Engineer: A helix tryptophan sits beside the strands at this site on a DUF2750 domain-containing protein from Succinivibrionaceae.

The target is: MSYQLTDREYQAALKLNADYRYQYFVKNVQKGLELFVLKNDEGILFMETESDEDDNSTTNVIPVWCHENYAKYYAEQNADVSGYEPQSISLAIFIERWADNLESSNIELAIFPLSNTDCNIVKAKELIADLKIKDEPAK

The starting 70-residue minibinder is: MRKIRPKSLREIVADYRGQKVAFYLVSPDILVALLEDEEIDLIILRLLAREDDGDWIVRDGGITRRLRVR

Predicted complex (target, then binder):
Amino acid sequence: MSYQLTDREYQAALKLNADYRYQYFVKNVQKGLELFVLKNDEGILFMETESDEDDNSTTNVIPVWCHENYAKYYAEQNADVSGYEPQSISLAIFIERWADNLESSNIELAIFPLSNTDCNIVKAKELIADLKIKDEPAK
Amino acid sequence: MRKIRPKSLREIVADYRGQKVAFYLVSPDILVALLEDEEIDLIILRLLAREDDGDWIVRDGGITRRLRVR
Repeated sequence: MSYQLTDREYQAALKLNADYRYQYFVKNVQKGLELFVLKNDEGILFMETESDEDDNSTTNVIPVWCHENYAKYYAEQNADVSGYEPQSISLAIFIERWADNLESSNIELAIFPLSNTDCNIVKAKELIADLKIKDEPAK
Repeated sequence: MRKIRPKSLREIVADYRGQKVAFYLVSPDILVALLEDEEIDLIILRLLAREDDGDWIVRDGGITRRLRVR
């Protein structure tokens, strides 16, 4: 748990479209210095993009969230991933040890997915570039 | 921007760095696992060959290894 999340913020974040969830994810990972995957006793959750209608291609992805409560919500809404629990990965370890391996293996990241909606799929280096750009808070 | 769905990955359990590790075959020649040592590392192996005795020959960075698949 990287920071306390009010119910108001939680409910509001779940209503964001994919682009706003991406930006929200980036800002909160910058603040909390960690991101979350879903993990069971054997490993982390892998998923894939749905087929592109033009070429039937799919991409292997690891879903990630900026707070354990959002990862937990995803697992609660998807029976296929029951038994998975949120696992924190520090941002420093992600940059230092995960990013190159994901890139070389063509594994991408699904950012803050929700059931039955689109989400942004990004390469690890694209995400890291955005995480290194600090925006002022919107008010 | 795309929807995602569950993917059934073949799981391969092998001894790796003195631990029993579950690897997931994410493509025909790429195995991925988490290894919890001092940190949580993402391990990537490239499958080079499957031997007649059931062992797998993999590339682990710059090193070629034999995995004893359980």

Analyst: That tryptophan is the target's W98. All structures and binding effects here are computed predictions, with no experimental measurements behind them.

Engineer: Binder I4 rests against target M47, E48, A110 and P113, binder I40 meets target Q87, I89 and W98, and binder E36 has no lasting partner. Is I4K/E36I/I40K worth pursuing for binding?

Analyst: No, it's predicted to bind worse. The mutant has no reliable placement on the target. Charging two hydrophobic contacts may be responsible, but no substitution is isolated.

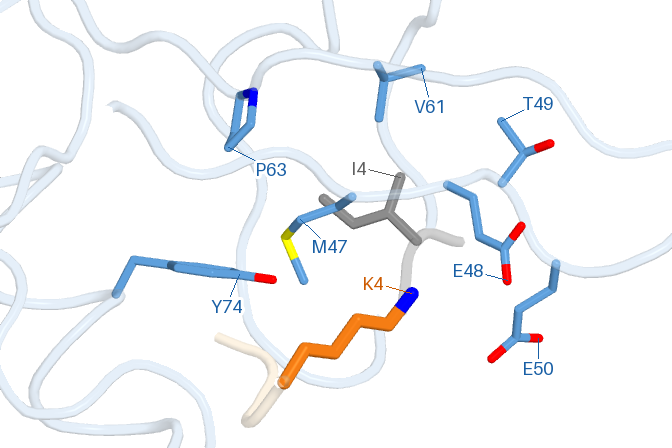
I4K overlaid on the earlier pose near target M47 and E48, with the old side chain gray, the new one orange and target residues blue. The close-ups each come from a single predicted structure, whose polar contacts are dashed; the description keeps to bonds found in a majority of the models.

Engineer: Back at the start, binder L34 touches target K39, I44 and W98. What's L34V/E36I/I40K likely to do to binding?

Analyst: Likely diminish it. The pose is again uncertain, so contacts can't explain why. The starting sequence remains the working design.

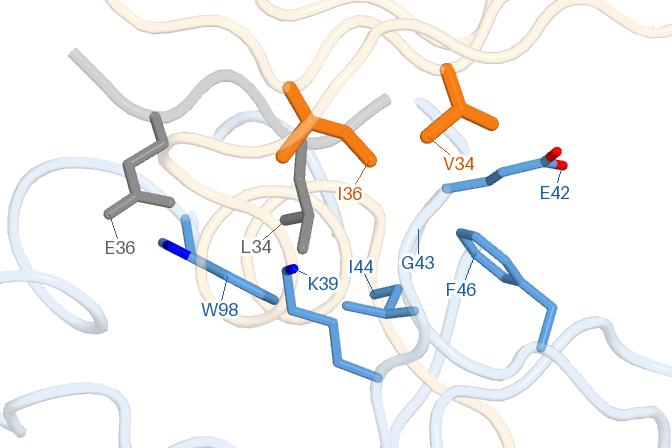
L34V and E36I overlaid on the earlier pose near target K39, I44 and W98.

Engineer: E11, on the binder's second strand, sits near target E42. Any binding benefit from E11K?

Analyst: Yes, a large predicted benefit. K11 forms a salt bridge with target E42, so the gain probably comes from turning repulsion into attraction. E11K enters the working design.

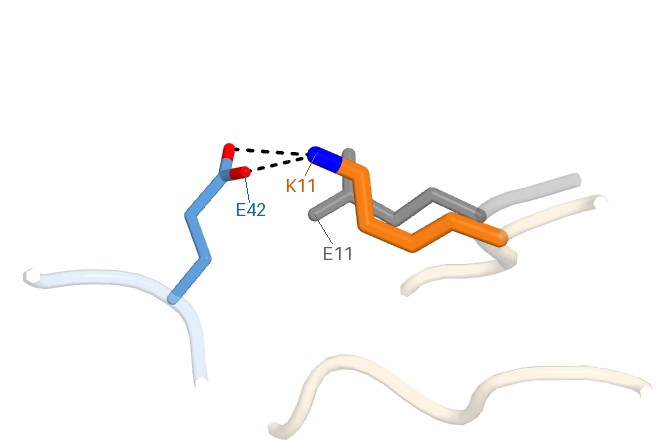
E11K beside target E42.

Engineer: Return to I4, on the binder's first strand against target M47, E48, A110 and P113. Does I4K alone weaken binding?

Analyst: Yes, it's predicted to. The binder shifts, taking K4 to target T49, I121 and the C119 backbone. The largely nonpolar patch it leaves presumably accommodates a charge poorly.

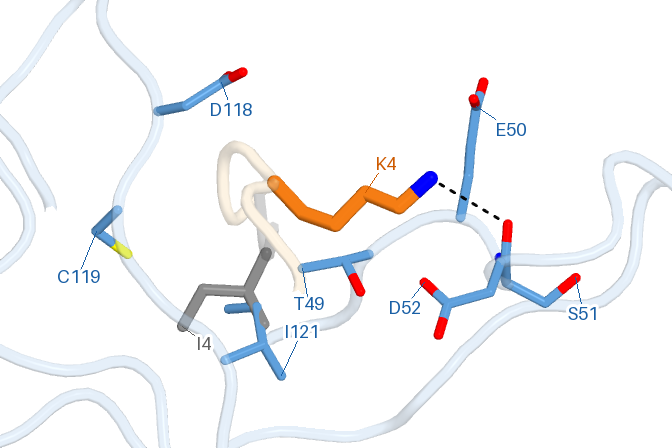
I4K near target T49, C119 and I121, with the old binder overlaid on the new pose.

Engineer: Binder R5 and D41 form salt bridges with target E48 and R97, respectively. Is R5K/D41N worth pursuing?

Analyst: Yes, it's predicted to bind better, and both substitutions carry forward. K5 keeps the backbone hydrogen bond to target E48, while N41 only grazes target I93, R97 and W98. Binder V26 regains a contact with target F46, but with both bridges gone, the contacts don't readily explain the gain.

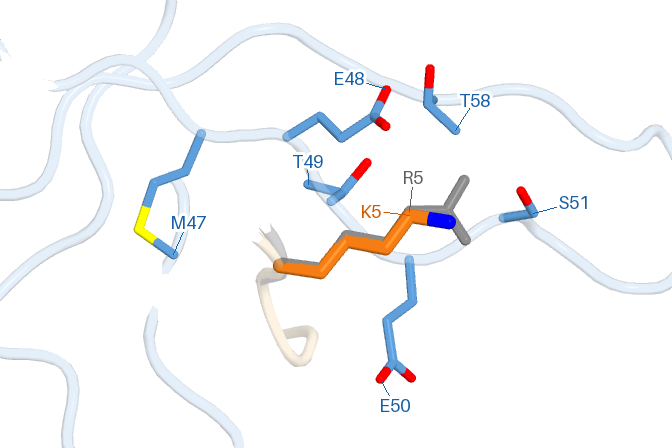
R5K beside target E48 and E50.

Engineer: L34, on the binder's fourth strand, lies against target K39, G43, I44 and W98. What's L34D likely to do to binding?

Analyst: Likely diminish it. D34 pairs with target K39 and hydrogen-bonds to the target's I44 backbone, but loses W98. Those polar gains apparently don't repay the lost hydrophobic packing and the cost of stripping water from a carboxylate.

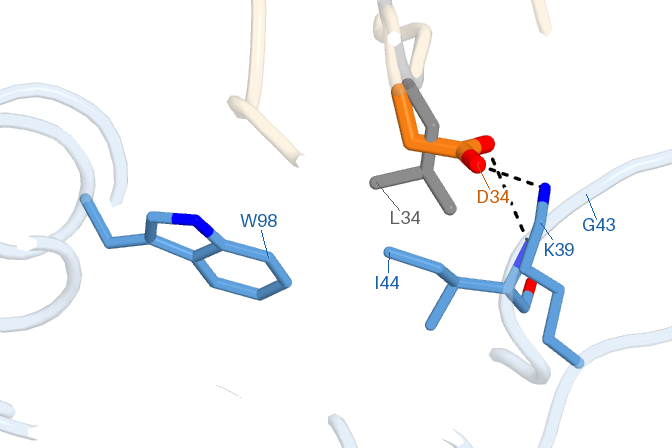
L34D among target K39, I44 and W98.

Engineer: Binder I4 occupies the patch around target M47, and binder K5 lies along target E48 and E50. Any benefit from I4K/K5R?

Analyst: None. It's a large predicted liability. The pose shifts again, placing K4 by target T49 and I121, and R5 by target T117 and D118. The resemblance to I4K alone suggests that the lysine drives the displacement.

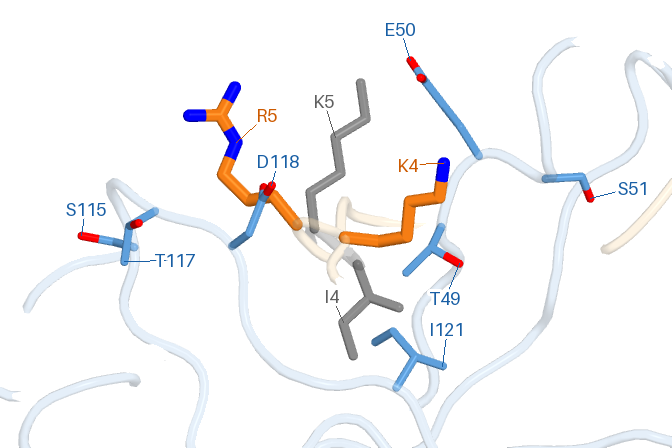
I4K/K5R near target T49, T117, D118 and I121, with the old binder overlaid on the new pose.

Engineer: Does K5R by itself, beside target E48 and E50, weaken binding?

Analyst: No, predicted binding looks unaffected. Arginine restores the salt bridge to target E48, which seems to add little. K5 stays. This hints that D41N mattered more in the earlier pair.

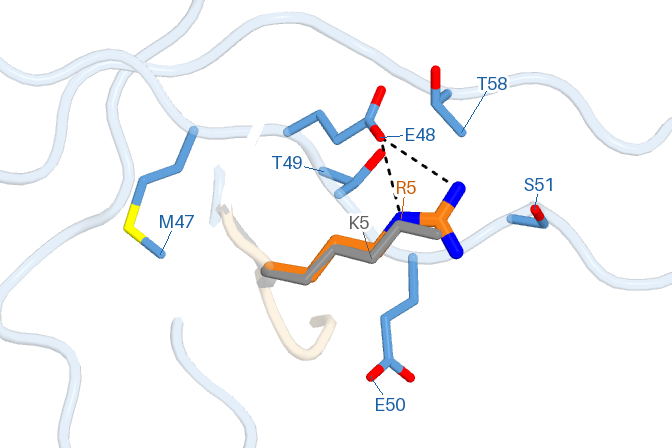
K5R beside target E48 and E50.

Engineer: L42, on the binder's fifth strand, contacts target W98 and L102, and its backbone bonds to target N101. Is L42V worth pursuing?

Analyst: No, it's predicted to bind far worse. Of those partners, V42 retains only W98. Valine is still hydrophobic, but probably too short to reach across this part of the helix.

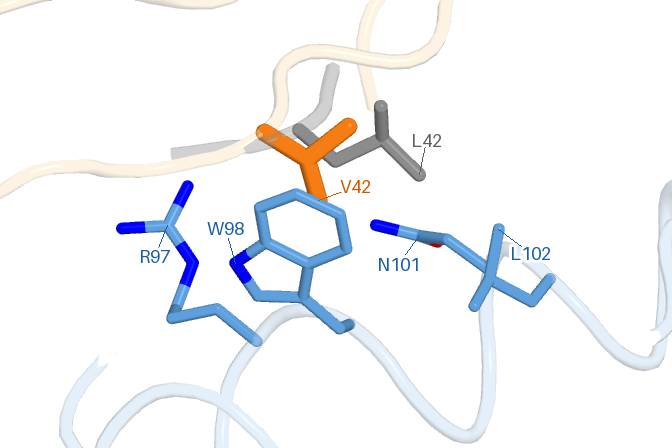
L42V near target W98, N101 and L102.

Engineer: Binder M1 touches target A18, D118 and C119. V26, on the binder's third strand, touches target F46 and I107. What's M1H/V26S likely to do to binding?

Analyst: Likely diminish it. H1 gains hydrogen bonds to target D19 and N120 but leaves C119. S26 loses both hydrophobic partners, keeping just a backbone bond to target N60. Lost packing is a plausible cause, though either substitution could be responsible.

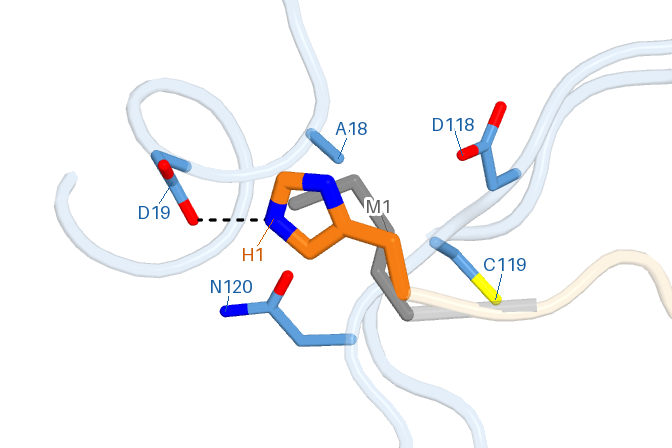
M1H near target A18, D19, D118 and N120.

Engineer: Binder K7 bridges to target E48 and hydrogen-bonds to target N60. Binder K11 pairs with target E42, and binder V26 meets target F46 and I107. Any benefit from K7E/K11T/V26I?

Analyst: None. It's a predicted liability. E7 faces the like charge of target E48, and T11 loses hold of the target, while I26 keeps valine's partners. The charge changes are the likelier culprits on this acidic surface, though neither is isolated.

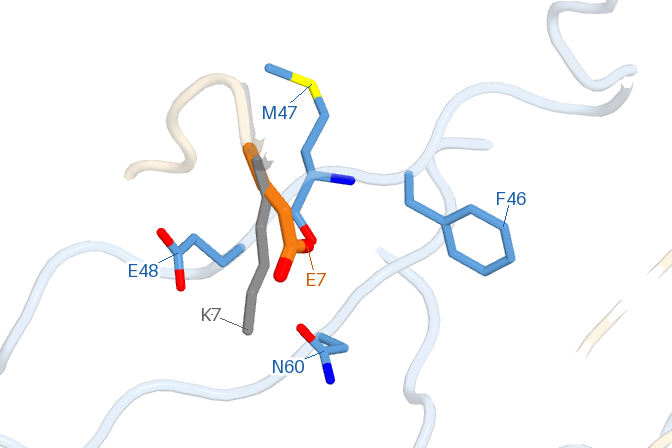
K7E near target M47, E48 and N60.

Engineer: E39, in a binder loop, touches target I93, and binder L42 spans target W98 and L102. Does E39D/L42A weaken binding?

Analyst: Yes, the predicted loss is large. D39 still reaches target I93, but A42 contacts only target N101. Together with L42V, this suggests that position 42 needs leucine's bulk here, although E39D may contribute.

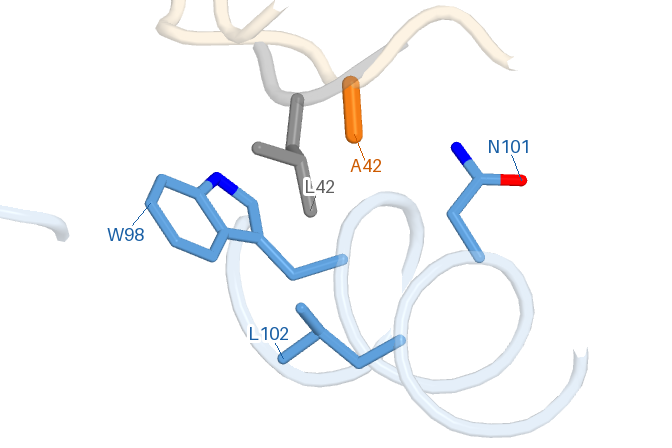
L42A near target W98, N101 and L102.

Engineer: Binder R2 hydrogen-bonds to target T49 and the backbones of target E50, S57 and C119. Binder I30 touches target S105. Is R2K/I30E worth pursuing?

Analyst: No, it's expected to bind worse. K2 still touches target T49, but only its C119 hydrogen bond survives. E30 adds one to target S105. Lysine probably can't reproduce the network made by arginine's branched head, but the two effects aren't separated.

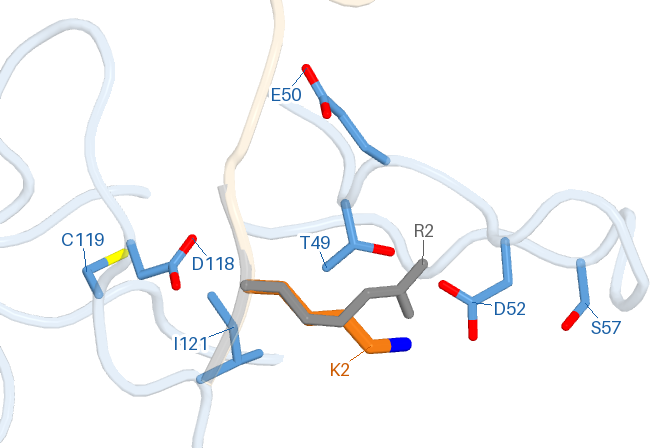
R2K near target T49, E50, S57 and C119.

Engineer: K7 sits in a binder loop against target M47, E48 and N60. What's K7R likely to do to binding?

Analyst: Likely nothing. R7 preserves those contacts, salt bridge included, and adds a backbone bond to target F46. Either positive side chain seems to serve, and the working design keeps K7.

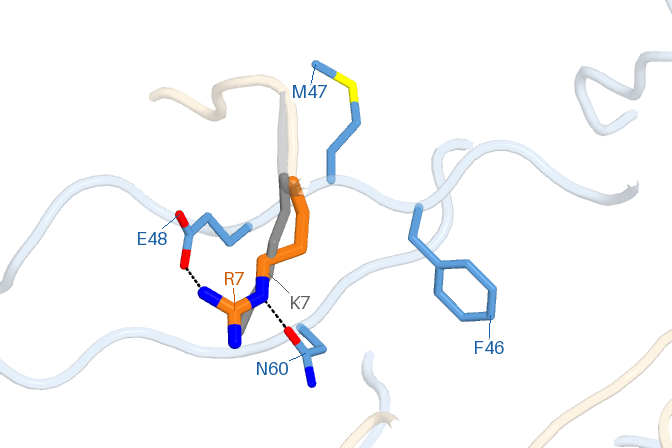
K7R near target F46, E48 and N60.

Engineer: Binder M1 rests on target A18, D118 and C119, while binder I43 only brushes target N101. Any benefit from M1V/I43L?

Analyst: None. It's predicted to hurt. V1 exchanges target A18 for N120, and L43 has no consistent partner. Methionine's longer reach may matter, though an effect from I43L can't be excluded.

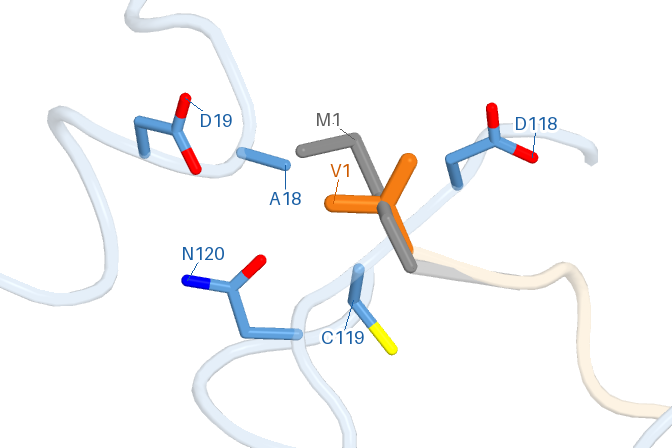
M1V near target A18, D118, C119 and N120.

Engineer: Binder R2 has those hydrogen bonds to target T49, E50, S57 and C119. Does R2I weaken binding?

Analyst: Yes, in the prediction it does. I2 lies against target T49 and I121 and keeps the backbone bond to C119, but its side chain can't donate hydrogen bonds. This single substitution supports the idea that arginine's polar network matters.

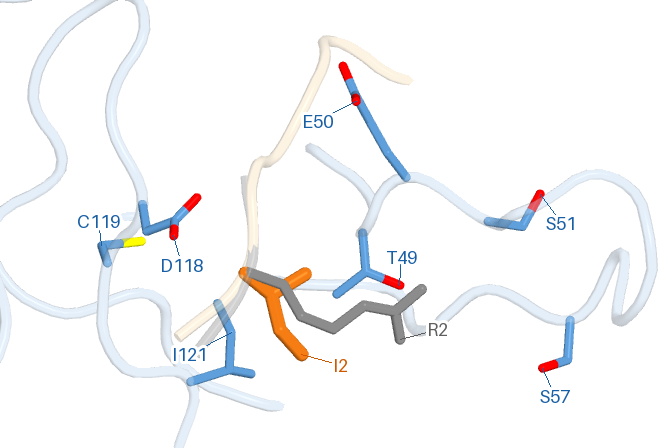
R2I near target T49, E50, S57 and I121.

Engineer: Binder P6 touches target M47 and D80. Binder L34 meets target K39, G43, I44 and W98, and binder I40 meets target Q87, I89 and W98. Is P6V/L34V/I40K worth pursuing?

Analyst: Yes, it's predicted to bind better, and it becomes the working design. V6 keeps proline's partners, V34 retains target I44 and W98, and K40 has no stable contact. Nearby, binder D37 gains a salt bridge to target R97, and binder N41 and L42 reach target I93 and K39, respectively.

That rearrangement may help, or valine may suit the first strand better than proline, but no substitution earns sole credit. L34V and I40K fare worse alongside E36I in the starting sequence, so context appears to matter.

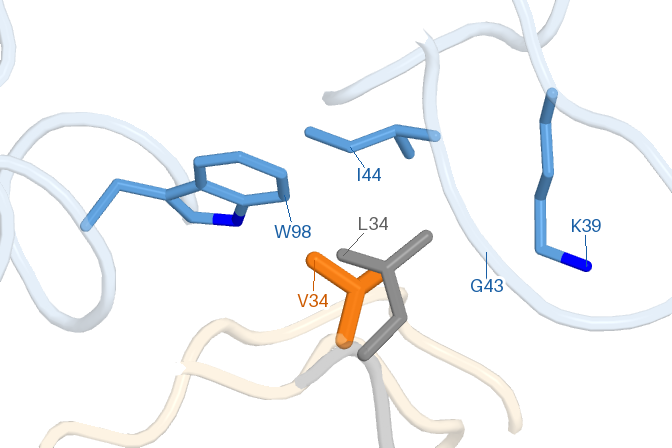
L34V among target K39, I44 and W98.

Engineer: In this working design, binder K5 touches target E48 and bonds to its backbone. What's K5R likely to do to binding now?

Analyst: Likely nothing. R5 adds a salt bridge to target E48, contact with E50 and a hydrogen bond to S51. Competition from water may cancel their value. K5 stays.

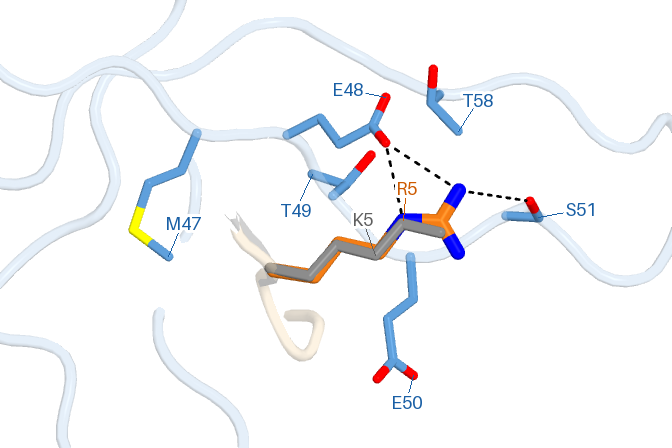
K5R near target E48, E50 and S51.

Engineer: Binder N41 leans on target I93. Any benefit from N41D?

Analyst: No benefit and no harm are predicted, so N41 stays. D41 touches target I93 without recovering its bridge to R97. Neither half of R5K/D41N matters much when reversed alone, albeit in different backgrounds, so that pair's gain remains unassigned.

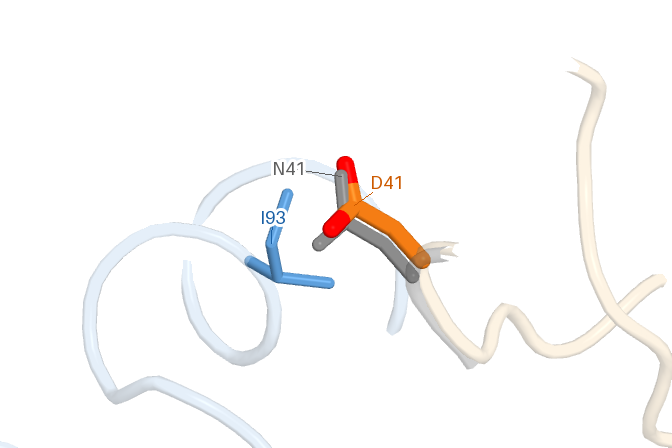
N41D beside target I93.

Engineer: Which design comes out best overall?

Analyst: The one carrying R5K/P6V/E11K/L34V/I40K/D41N. It's predicted to bind far better than the start, with a confidently modelled interface.

Its sequence is: MRKIKVKSLRKIVADYRGQKVAFYLVSPDILVAVLEDEEKNLIILRLLAREDDGDWIVRDGGITRRLRVR

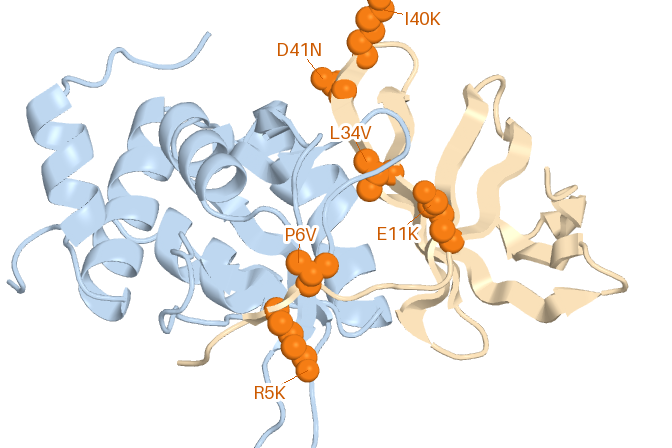
The final complex, with the target pale blue, the binder pale orange and side chains that differ from the start as orange spheres.

Engineer: What does this target want from a binder?

Analyst: The predictions favor an N-terminal segment that pairs its backbone with target E48, E50 and C119. Along it, they favor arginine at binder position 2 for hydrogen bonding, hydrophobic isoleucine at 4 against target M47, A110 and P113, and, less certainly, methionine at 1. Positive side chains suit binder position 11, facing target E42, and probably position 7, facing target E48.

Around target W98, they favor leucine at binder position 42 and a nonpolar residue at 34. Binder position 5 accepts lysine or arginine, and 41 accepts asparagine or aspartate in the final design.

They disfavor lysine at binder position 4, acids at 11, 34 and probably 7, and shorter side chains at 42. Above all, they favor removing charge repulsion while preserving the key hydrophobic contacts, since an extra salt bridge alone often brings no predicted gain.